The surface covered by the starting antibody lay mostly near the N-terminus of the target, a phage head-tail joining protein. It combined a loop of hydrophobic and acidic residues with the neighbouring strands.

The target sequence was: MLTINAPIFDIDGSEIIDDPDQSGLSQFGRRNSRVATLDGGASVNDFGYSDADRTLDIEWRPASRGQADNVARMVKAYSRLIVSCREGCFLGAPDQFTPGENTVHLRIFVERRLDQ

The starting Fv was: VH: EVQLQESGPSLVKPSQTLSLTCSVTGDSITYLDWSWIRKFPGNKLEYMGYIFYGGGTIYHPSLKSRISITRDTSKNQYYLQLNSVTTEDTATYYCARVYPGYWGQGTSVTVSS VL: DIVLTQSPATLSVTPGDSVSLSCRASQSVSSKLHWYQQKSHESPRLLIKYATTLQSGIPSRFSGSGSGTDFTLSINSVETEDFGMYFCQQSREEPATFGGGTKLEIK

Here is the predicted structure of the unmutated complex.
Amino acid sequence: MLTINAPIFDIDGSEIIDDPDQSGLSQFGRRNSRVATLDGGASVNDFGYSDADRTLDIEWRPASRGQADNVARMVKAYSRLIVSCREGCFLGAPDQFTPGENTVHLRIFVERRLDQ
Amino acid sequence: EVQLQESGPSLVKPSQTLSLTCSVTGDSITYLDWSWIRKFPGNKLEYMGYIFYGGGTIYHPSLKSRISITRDTSKNQYYLQLNSVTTEDTATYYCARVYPGYWGQGTSVTVSS
Amino acid sequence: DIVLTQSPATLSVTPGDSVSLSCRASQSVSSKLHWYQQKSHESPRLLIKYATTLQSGIPSRFSGSGSGTDFTLSINSVETEDFGMYFCQQSREEPATFGGGTKLEIK
Repeated sequence: MLTINAPIFDIDGSEIIDDPDQSGLSQFGRRNSRVATLDGGASVNDFGYSDADRTLDIEWRPASRGQADNVARMVKAYSRLIVSCREGCFLGAPDQFTPGENTVHLRIFVERRLDQ
Repeated sequence: EVQLQESGPSLVKPSQTLSLTCSVTGDSITYLDWSWIRKFPGNKLEYMGYIFYGGGTIYHPSLKSRISITRDTSKNQYYLQLNSVTTEDTATYYCARVYPGYWGQGTSVTVSS
Repeated sequence: DIVLTQSPATLSVTPGDSVSLSCRASQSVSSKLHWYQQKSHESPRLLIKYATTLQSGIPSRFSGSGSGTDFTLSINSVETEDFGMYFCQQSREEPATFGGGTKLEIK
């Protein structure tokens, strides 16, 4: 389970994604955990972690067309979104939003963790 | 059926910390986003902050320096802590599920000597 | 902060009457104005979002109109369960703010 949230008050500011594809979330969780254990600080990020280390890829089948449209709206409305998932709670910039025929993909460049 | 119940002191002295508990039944706090809201005398309402599914928080900018929202998932409870209260913090405090907006009954808190 | 002024403060009516409640914003909120109902001993509930959009599950006797600074909540043929407090709320600008409310009461 994962939620996508507006960074400020928004009456439609949260979407619940029950069964997101785990591959992008698992890859991010492993990379993010490595960053936390190396030296415990942003200096590791300054010394050569790539944009891939901060990339959170979310792929899912929307519960409705309305859900996909609302995520699209939030991506256009905000320079930042909040993603809450099992791995944690993250503030980041939406980089790519790709609505497919049956699945939707949202890429977030993570800026910081909110749950620590 | 989701039920929310606020509990805590009805009277707090100025400069002390206000601590409130929201007990949730009929839903798990680990799966949704939860908030604290207050209603001042004169019926003015204010969103204070949120605790998200993954445990992260966002606070109203005017409160950010003195508010803390936490949770205990084993008790299905989440908490408000408001430091350094003044008489201006006298209000009815509600816990709420953000979407769809399910609110508790509210608890009245007076800040007075 | 954007101030929302609701009028009248209290509105006394008989069931079956039609009523209008006003909300005026201190600056334009475009259409980002929402209406809530709070009955005695109940939680607030969302009635109308974005000035005119009726929330799912809300009876069609409720409607909203307006944009910019002047907004109206209308109740066609008030029913006994409609008595309580009504609040407007803007989400155009942080912090999101509420109006002072209108009390709808039985005459």

All structures and binding effects came from computer modelling, and none was measured. Numbering runs sequentially along each chain, with H: for heavy, L: for light and no prefix for the target. Each mutant was built on and compared with the template, the best design so far.

We began with H:Gly56Pro/L:Tyr50Phe/L:Glu94Ser, and predicted affinity fell sharply. In the template, L:Tyr50 of CDR-L2 rested on Ile11, and L:Glu94 of CDR-L3 hydrogen-bonded to the Phe9 backbone. The mutant had no reliable pose, so the cause stayed open.

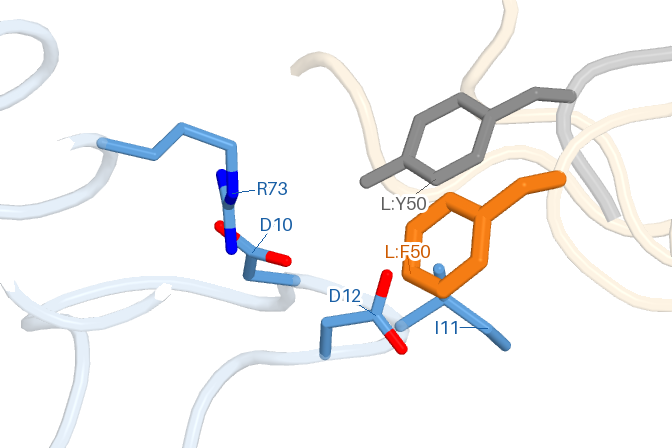
L:Tyr50Phe near Asp10, Ile11, Asp12 and Arg73, with the old side chain gray, the new one orange and target residues blue. In every panel, a dashed line is a polar contact in that particular model; the discussion ignores those that don't recur across predictions.

With H:Tyr50Leu/H:Gly54Leu, predicted affinity fell. These CDR-H2 residues had only grazed the target, H:Gly54 near Ser84 and Cys89. Leucine may have crowded that spot, though the pose was too uncertain to tell.

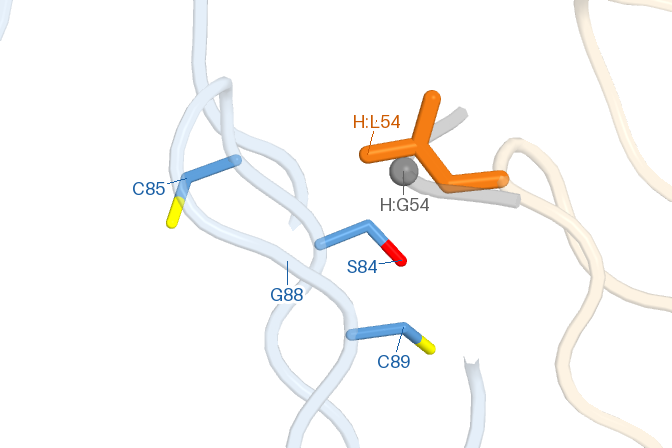
H:Gly54Leu beside Ser84, Cys85, Gly88 and Cys89.

H:Asp33Gly/H:Tyr99Leu/L:Gln89Phe lowered predicted affinity. H:Asp33 in CDR-H1 had hydrogen-bonded to Ser14, H:Tyr99 in CDR-H3 to the Asp10 backbone, and L:Gln89 had touched Phe9. Removing those polar side chains was a plausible cost, but no dependable pose emerged.

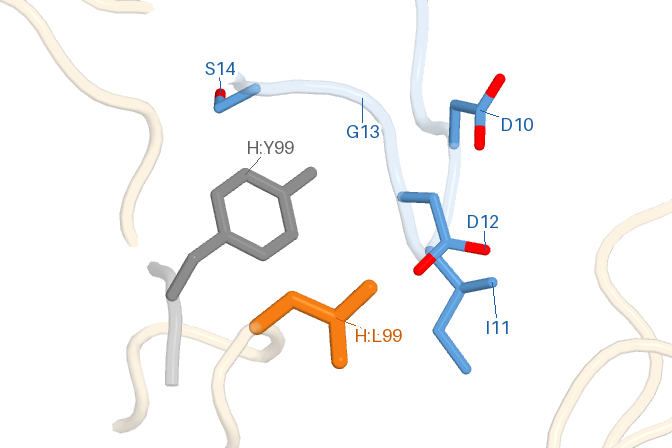
H:Tyr99Leu along the stretch from Asp10 to Ser14.

For H:Phe52Trp/H:Gly54Thr/L:His34Val, predicted affinity dropped steeply. H:Phe52 had sat against Asn5, Ile82 and Cys89, and L:His34 against Ile11. Extra bulk in CDR-H2 or a gap in CDR-L1 could have hurt, although the model could not place this mutant with confidence.

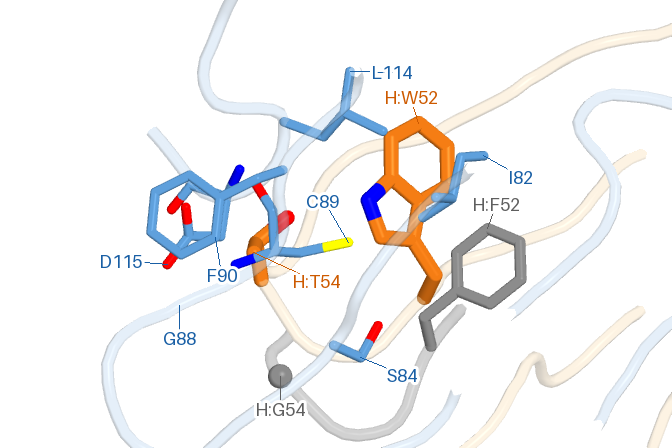
H:Phe52Trp/H:Gly54Thr near Ile82, Ser84 and Cys89.

Next came H:Val98Thr/H:Pro100Asn/L:Lys32Tyr, and predicted affinity rose sharply. None of the old residues had held a steady contact. In CDR-H3, threonine now packed on Phe9, and asparagine made a main-chain hydrogen bond with Ile11, perhaps because it has the backbone NH that proline lacks. In CDR-L1, tyrosine lay against Arg73, Ala77 and Tyr78 and hydrogen-bonded to Arg73, which could have repelled the old lysine. Some hydrogen bonds elsewhere were lost, including that to Ser14. The mutations shared the credit, and this became the template.

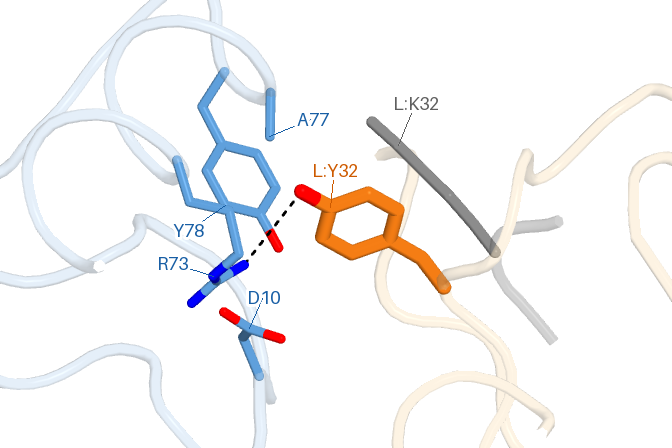
L:Lys32Tyr beside Arg73, Ala77 and Tyr78.

H:Tyr50Ile/H:Ile58Leu raised predicted affinity. Within CDR-H2, isoleucine gave up the tyrosine's contacts with Pro7 and Ile8, while leucine kept the packing on Pro7, Ile82 and Leu114. Elsewhere, H:Asp33 regained Ser14, H:Phe52 reached Leu114 and H:Thr98 met Asp10. Removing the ring may have let the neighbours settle closer. Both mutations joined the template.

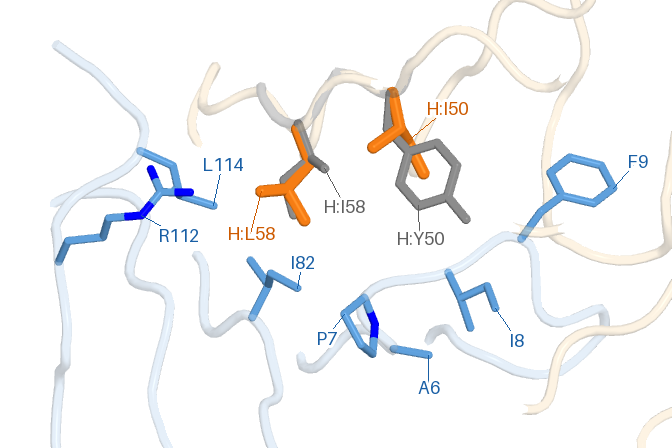
H:Tyr50Ile/H:Ile58Leu near Pro7, Ile8, Ile82 and Leu114.

After H:Ser35Asp/H:Asn100Ser/L:Tyr32Arg, predicted affinity fell a long way. Aspartate in CDR-H1 lost the serine's contact with Phe9, and the main-chain bond to Ile11 disappeared. Arginine hydrogen-bonded to Tyr78 but replaced the ring's packing with a positive charge close to Arg73, a likely repulsion.

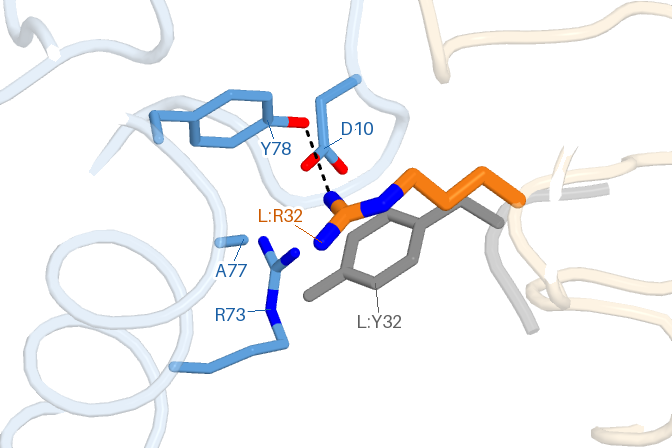
L:Tyr32Arg facing Arg73, Ala77 and Tyr78.

H:Gly56Met/L:Tyr50Arg/L:Ser91Asp brought a large fall in predicted affinity. By now L:Tyr50 was hydrogen-bonding to Asp10, Arg73 and the Asp12 backbone. Arginine formed a salt bridge with Asp12 but sat near Arg73. In CDR-L3, aspartate turned the serine's hydrogen bond with Asp10 into a meeting of like charges. Methionine only brushed the target, and the pose shifted. Mixed charges apparently suited the neutral hydroxyls better.

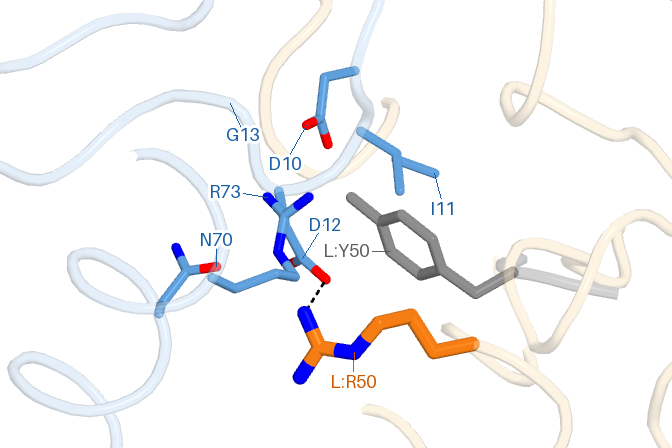
L:Tyr50Arg near Asp10, Asp12 and Arg73.

With H:Gly55Pro/H:Gly56Thr/H:Asn100His, predicted affinity declined. Histidine preserved the main-chain bond to Ile11, and proline made no steady contact. Threonine packed on Cys89 and Leu114, but H:Phe52 lost both, and H:Thr57 lost its backbone hydrogen bond with Leu114. The CDR-H2 glycines may have allowed a closer fit.

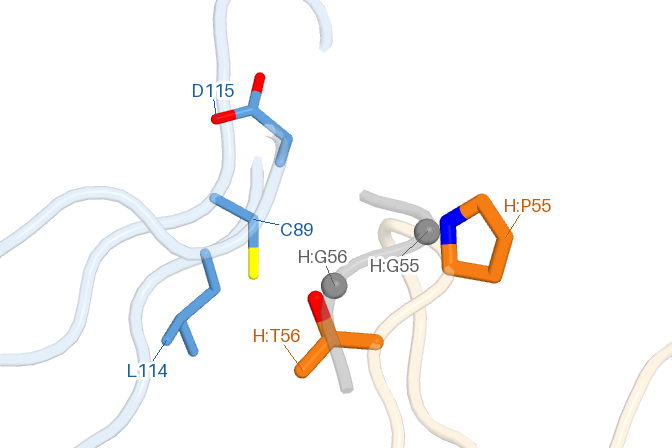
H:Gly55Pro/H:Gly56Thr beside Cys89, Leu114 and Asp115.

H:Asp33Asn/L:Tyr32Trp/L:Tyr50Leu sent predicted affinity far down. Asparagine bonded to Asn5 instead of Ser14. Tryptophan and leucine still touched Arg73, but the hydrogen bonds of both tyrosines were gone, as was the salt bridge between L:Glu94 and Arg80. Packing alone seemed insufficient on this polar patch.

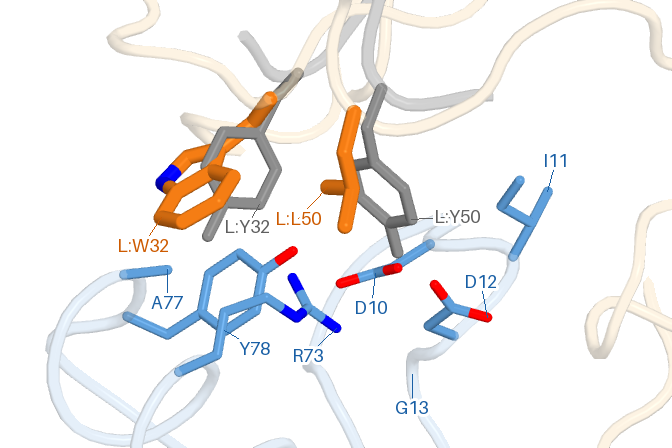
L:Tyr32Trp/L:Tyr50Leu around Asp10, Asp12, Arg73 and Ala77.

When H:Tyr53Trp/H:Gly54Lys/H:Gly56His was tried, predicted affinity fell heavily. Tryptophan kept the tyrosine's contacts with Met1, Thr3 and Ser84 and added a hydrogen bond to Thr3, while lysine and histidine both packed on Cys89. Yet H:Phe52 again lost Cys89 and Leu114, and the H:Thr57 backbone bond broke. The added bulk probably displaced better contacts.

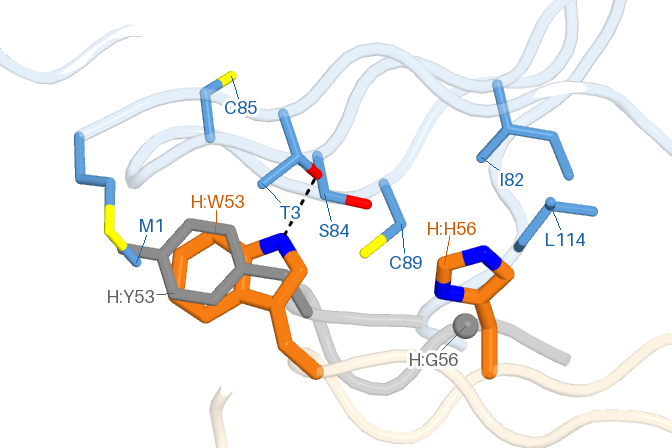
H:Tyr53Trp/H:Gly56His near Met1, Thr3, Ser84, Cys89 and Leu114.

H:Gly54Ala/H:Thr98Ser left predicted affinity about level. Alanine fitted against Ser84, Gly88 and Cys89, suggesting room for a methyl group. Serine stayed on Phe9 and hydrogen-bonded to the Asp10 backbone, while L:Gln89 lost its packing on Phe9. The template was retained.

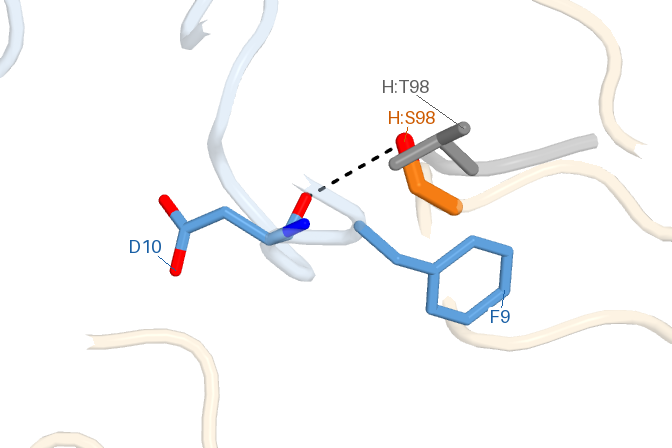
H:Thr98Ser beside Phe9 and Asp10.

With H:Gly56Ile/H:Thr57Phe, predicted affinity went down. Isoleucine packed on Cys89, Leu114 and Asp115, but phenylalanine lost the threonine's backbone bond and gained nothing steady. Once more, a side chain replacing H:Gly56 coincided with H:Phe52 losing Cys89 and Leu114.

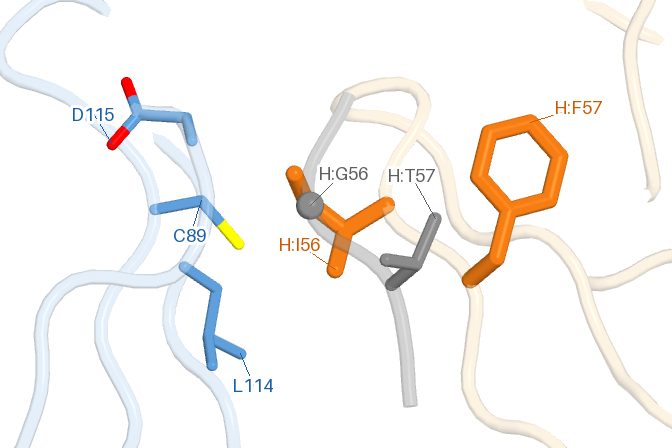
H:Gly56Ile/H:Thr57Phe near Cys89, Leu114 and Asp115.

L:Tyr32Arg/L:Gln90Val cut predicted affinity sharply. Arginine merely skimmed Ala77, abandoning Arg73 and Tyr78, and L:Tyr50 lost part of its hold on Asp10 and Asp12. Since L:Gln90 had scarcely reached Ile8, the missing ring was the likelier cause, though valine could have altered the shape of CDR-L3.

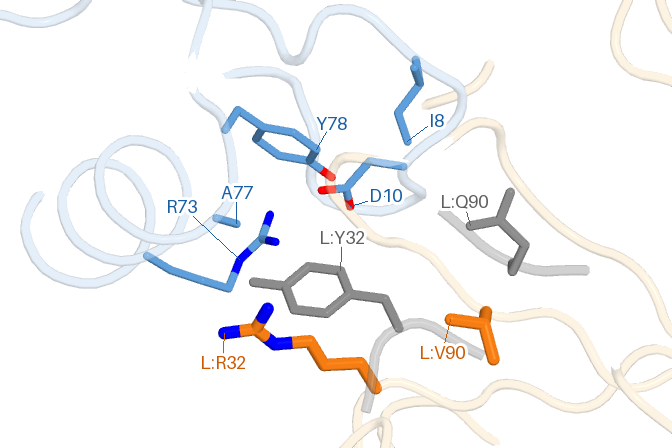
L:Tyr32Arg/L:Gln90Val near Ile8, Arg73, Ala77 and Tyr78.

For H:Leu58Glu/L:Tyr32Ser/L:Glu93Ser, the fall in predicted affinity was large. Glutamate gained a salt bridge with Arg112 but surrendered the leucine's packing on Pro7 and Ile82. L:Ser32 made no steady contact, and L:Ser93 remained peripheral. The new ion pair apparently could not repay the packing lost on both chains.

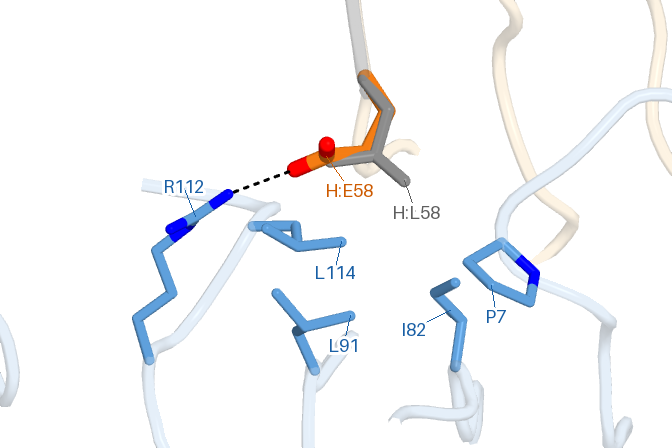
H:Leu58Glu among Pro7, Ile82, Arg112 and Leu114.

H:Leu58Phe/L:Ser91Asp reduced predicted affinity greatly. Phenylalanine kept the leucine's partners. Aspartate bonded to the Ile11 backbone but lost the serine's hydrogen bonds with Asp10 and Tyr78, and again put negative charge beside Asp10. That repulsion was the more obvious suspect.

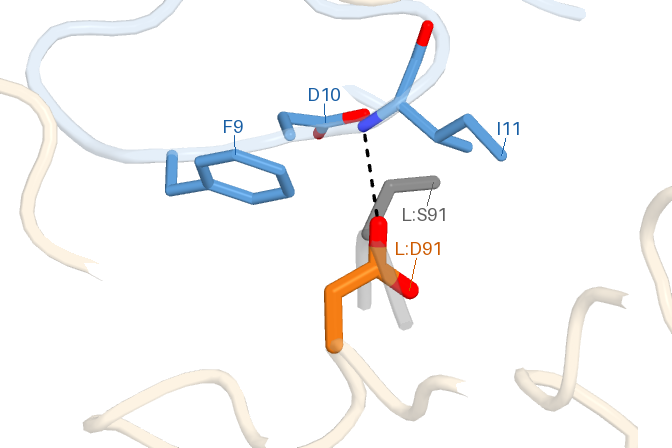
L:Ser91Asp beside Phe9, Asp10 and Ile11.

With H:Gly54Tyr/L:Ser91Lys, predicted affinity plunged. Lysine might in principle have paired with Asp10, as the serine's hydroxyl had, but both replacements were much bulkier than the originals. Without a trustworthy pose, crowding remained a guess.

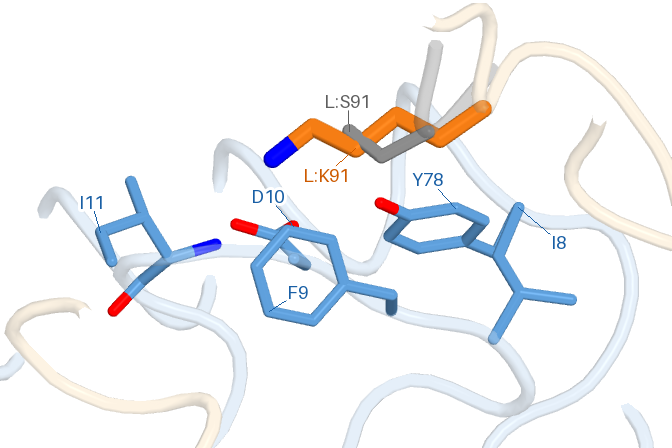
L:Ser91Lys near Phe9, Asp10 and Tyr78.

H:Gly54Tyr/L:Tyr50Arg produced a steep fall in predicted affinity. The new tyrosine packed on Ser84, Cys85 and Arg86, while H:Leu58 lost Ile82. Arginine traded the old ring's network for a salt bridge with Asp12, and L:Tyr32 lost its hydrogen bond to Arg73. Either mutation could have been responsible.

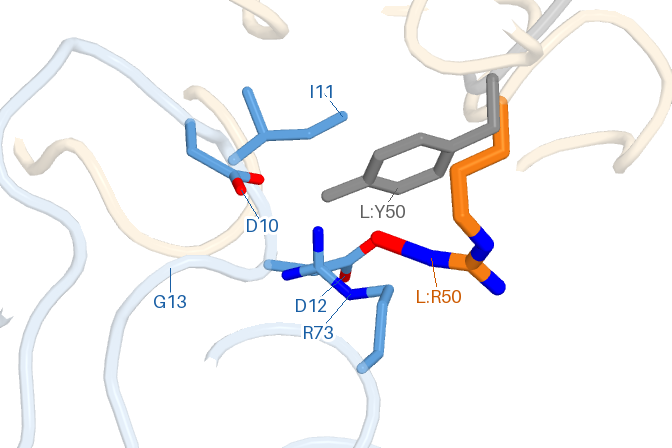
L:Tyr50Arg facing Asp10, Asp12 and Arg73.

The best design overall therefore carried H:Tyr50Ile/H:Ile58Leu/H:Val98Thr/H:Pro100Asn/L:Lys32Tyr. Its predicted affinity was far above that of the start, and its interface was modelled with confidence.

Its sequence was: VH: EVQLQESGPSLVKPSQTLSLTCSVTGDSITYLDWSWIRKFPGNKLEYMGIIFYGGGTLYHPSLKSRISITRDTSKNQYYLQLNSVTTEDTATYYCARTYNGYWGQGTSVTVSS VL: DIVLTQSPATLSVTPGDSVSLSCRASQSVSSYLHWYQQKSHESPRLLIKYATTLQSGIPSRFSGSGSGTDFTLSINSVETEDFGMYFCQQSREEPATFGGGTKLEIK

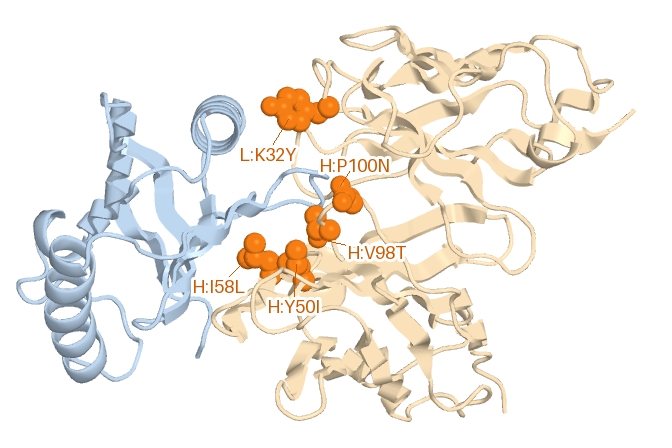
The final complex, with the target pale blue, the binder pale orange and side chains that differ from the start as orange spheres.

So what did this target want? The predictions favored enclosing its loop between the two chains. Phe9 sat among H:Ser35, H:Ile37, H:Tyr47, H:Thr98, H:Trp103 and L:Gln89, while Ile11 met L:His34, L:Leu46 and the backbone of H:Asn100. The mixed charges of Asp10, Asp12 and Arg73 favored neutral hydrogen-bonding side chains: tyrosines at L:32 and L:50, and a small serine at L:91. Salt bridges came from L:Lys49 to Asp12 and from L:Glu94 to Arg80.

Around Ile82, Cys89 and Leu114, the predictions favored hydrophobic packing from H:Phe52 and H:Leu58, with glycine at H:56 and nothing larger than alanine at H:54. They argued against bulk in that turn, like charges beside Asp10 or Arg73, and trading established packing for a lone salt bridge. Because mutations were always tried in groups, each of these preferences remained an inference.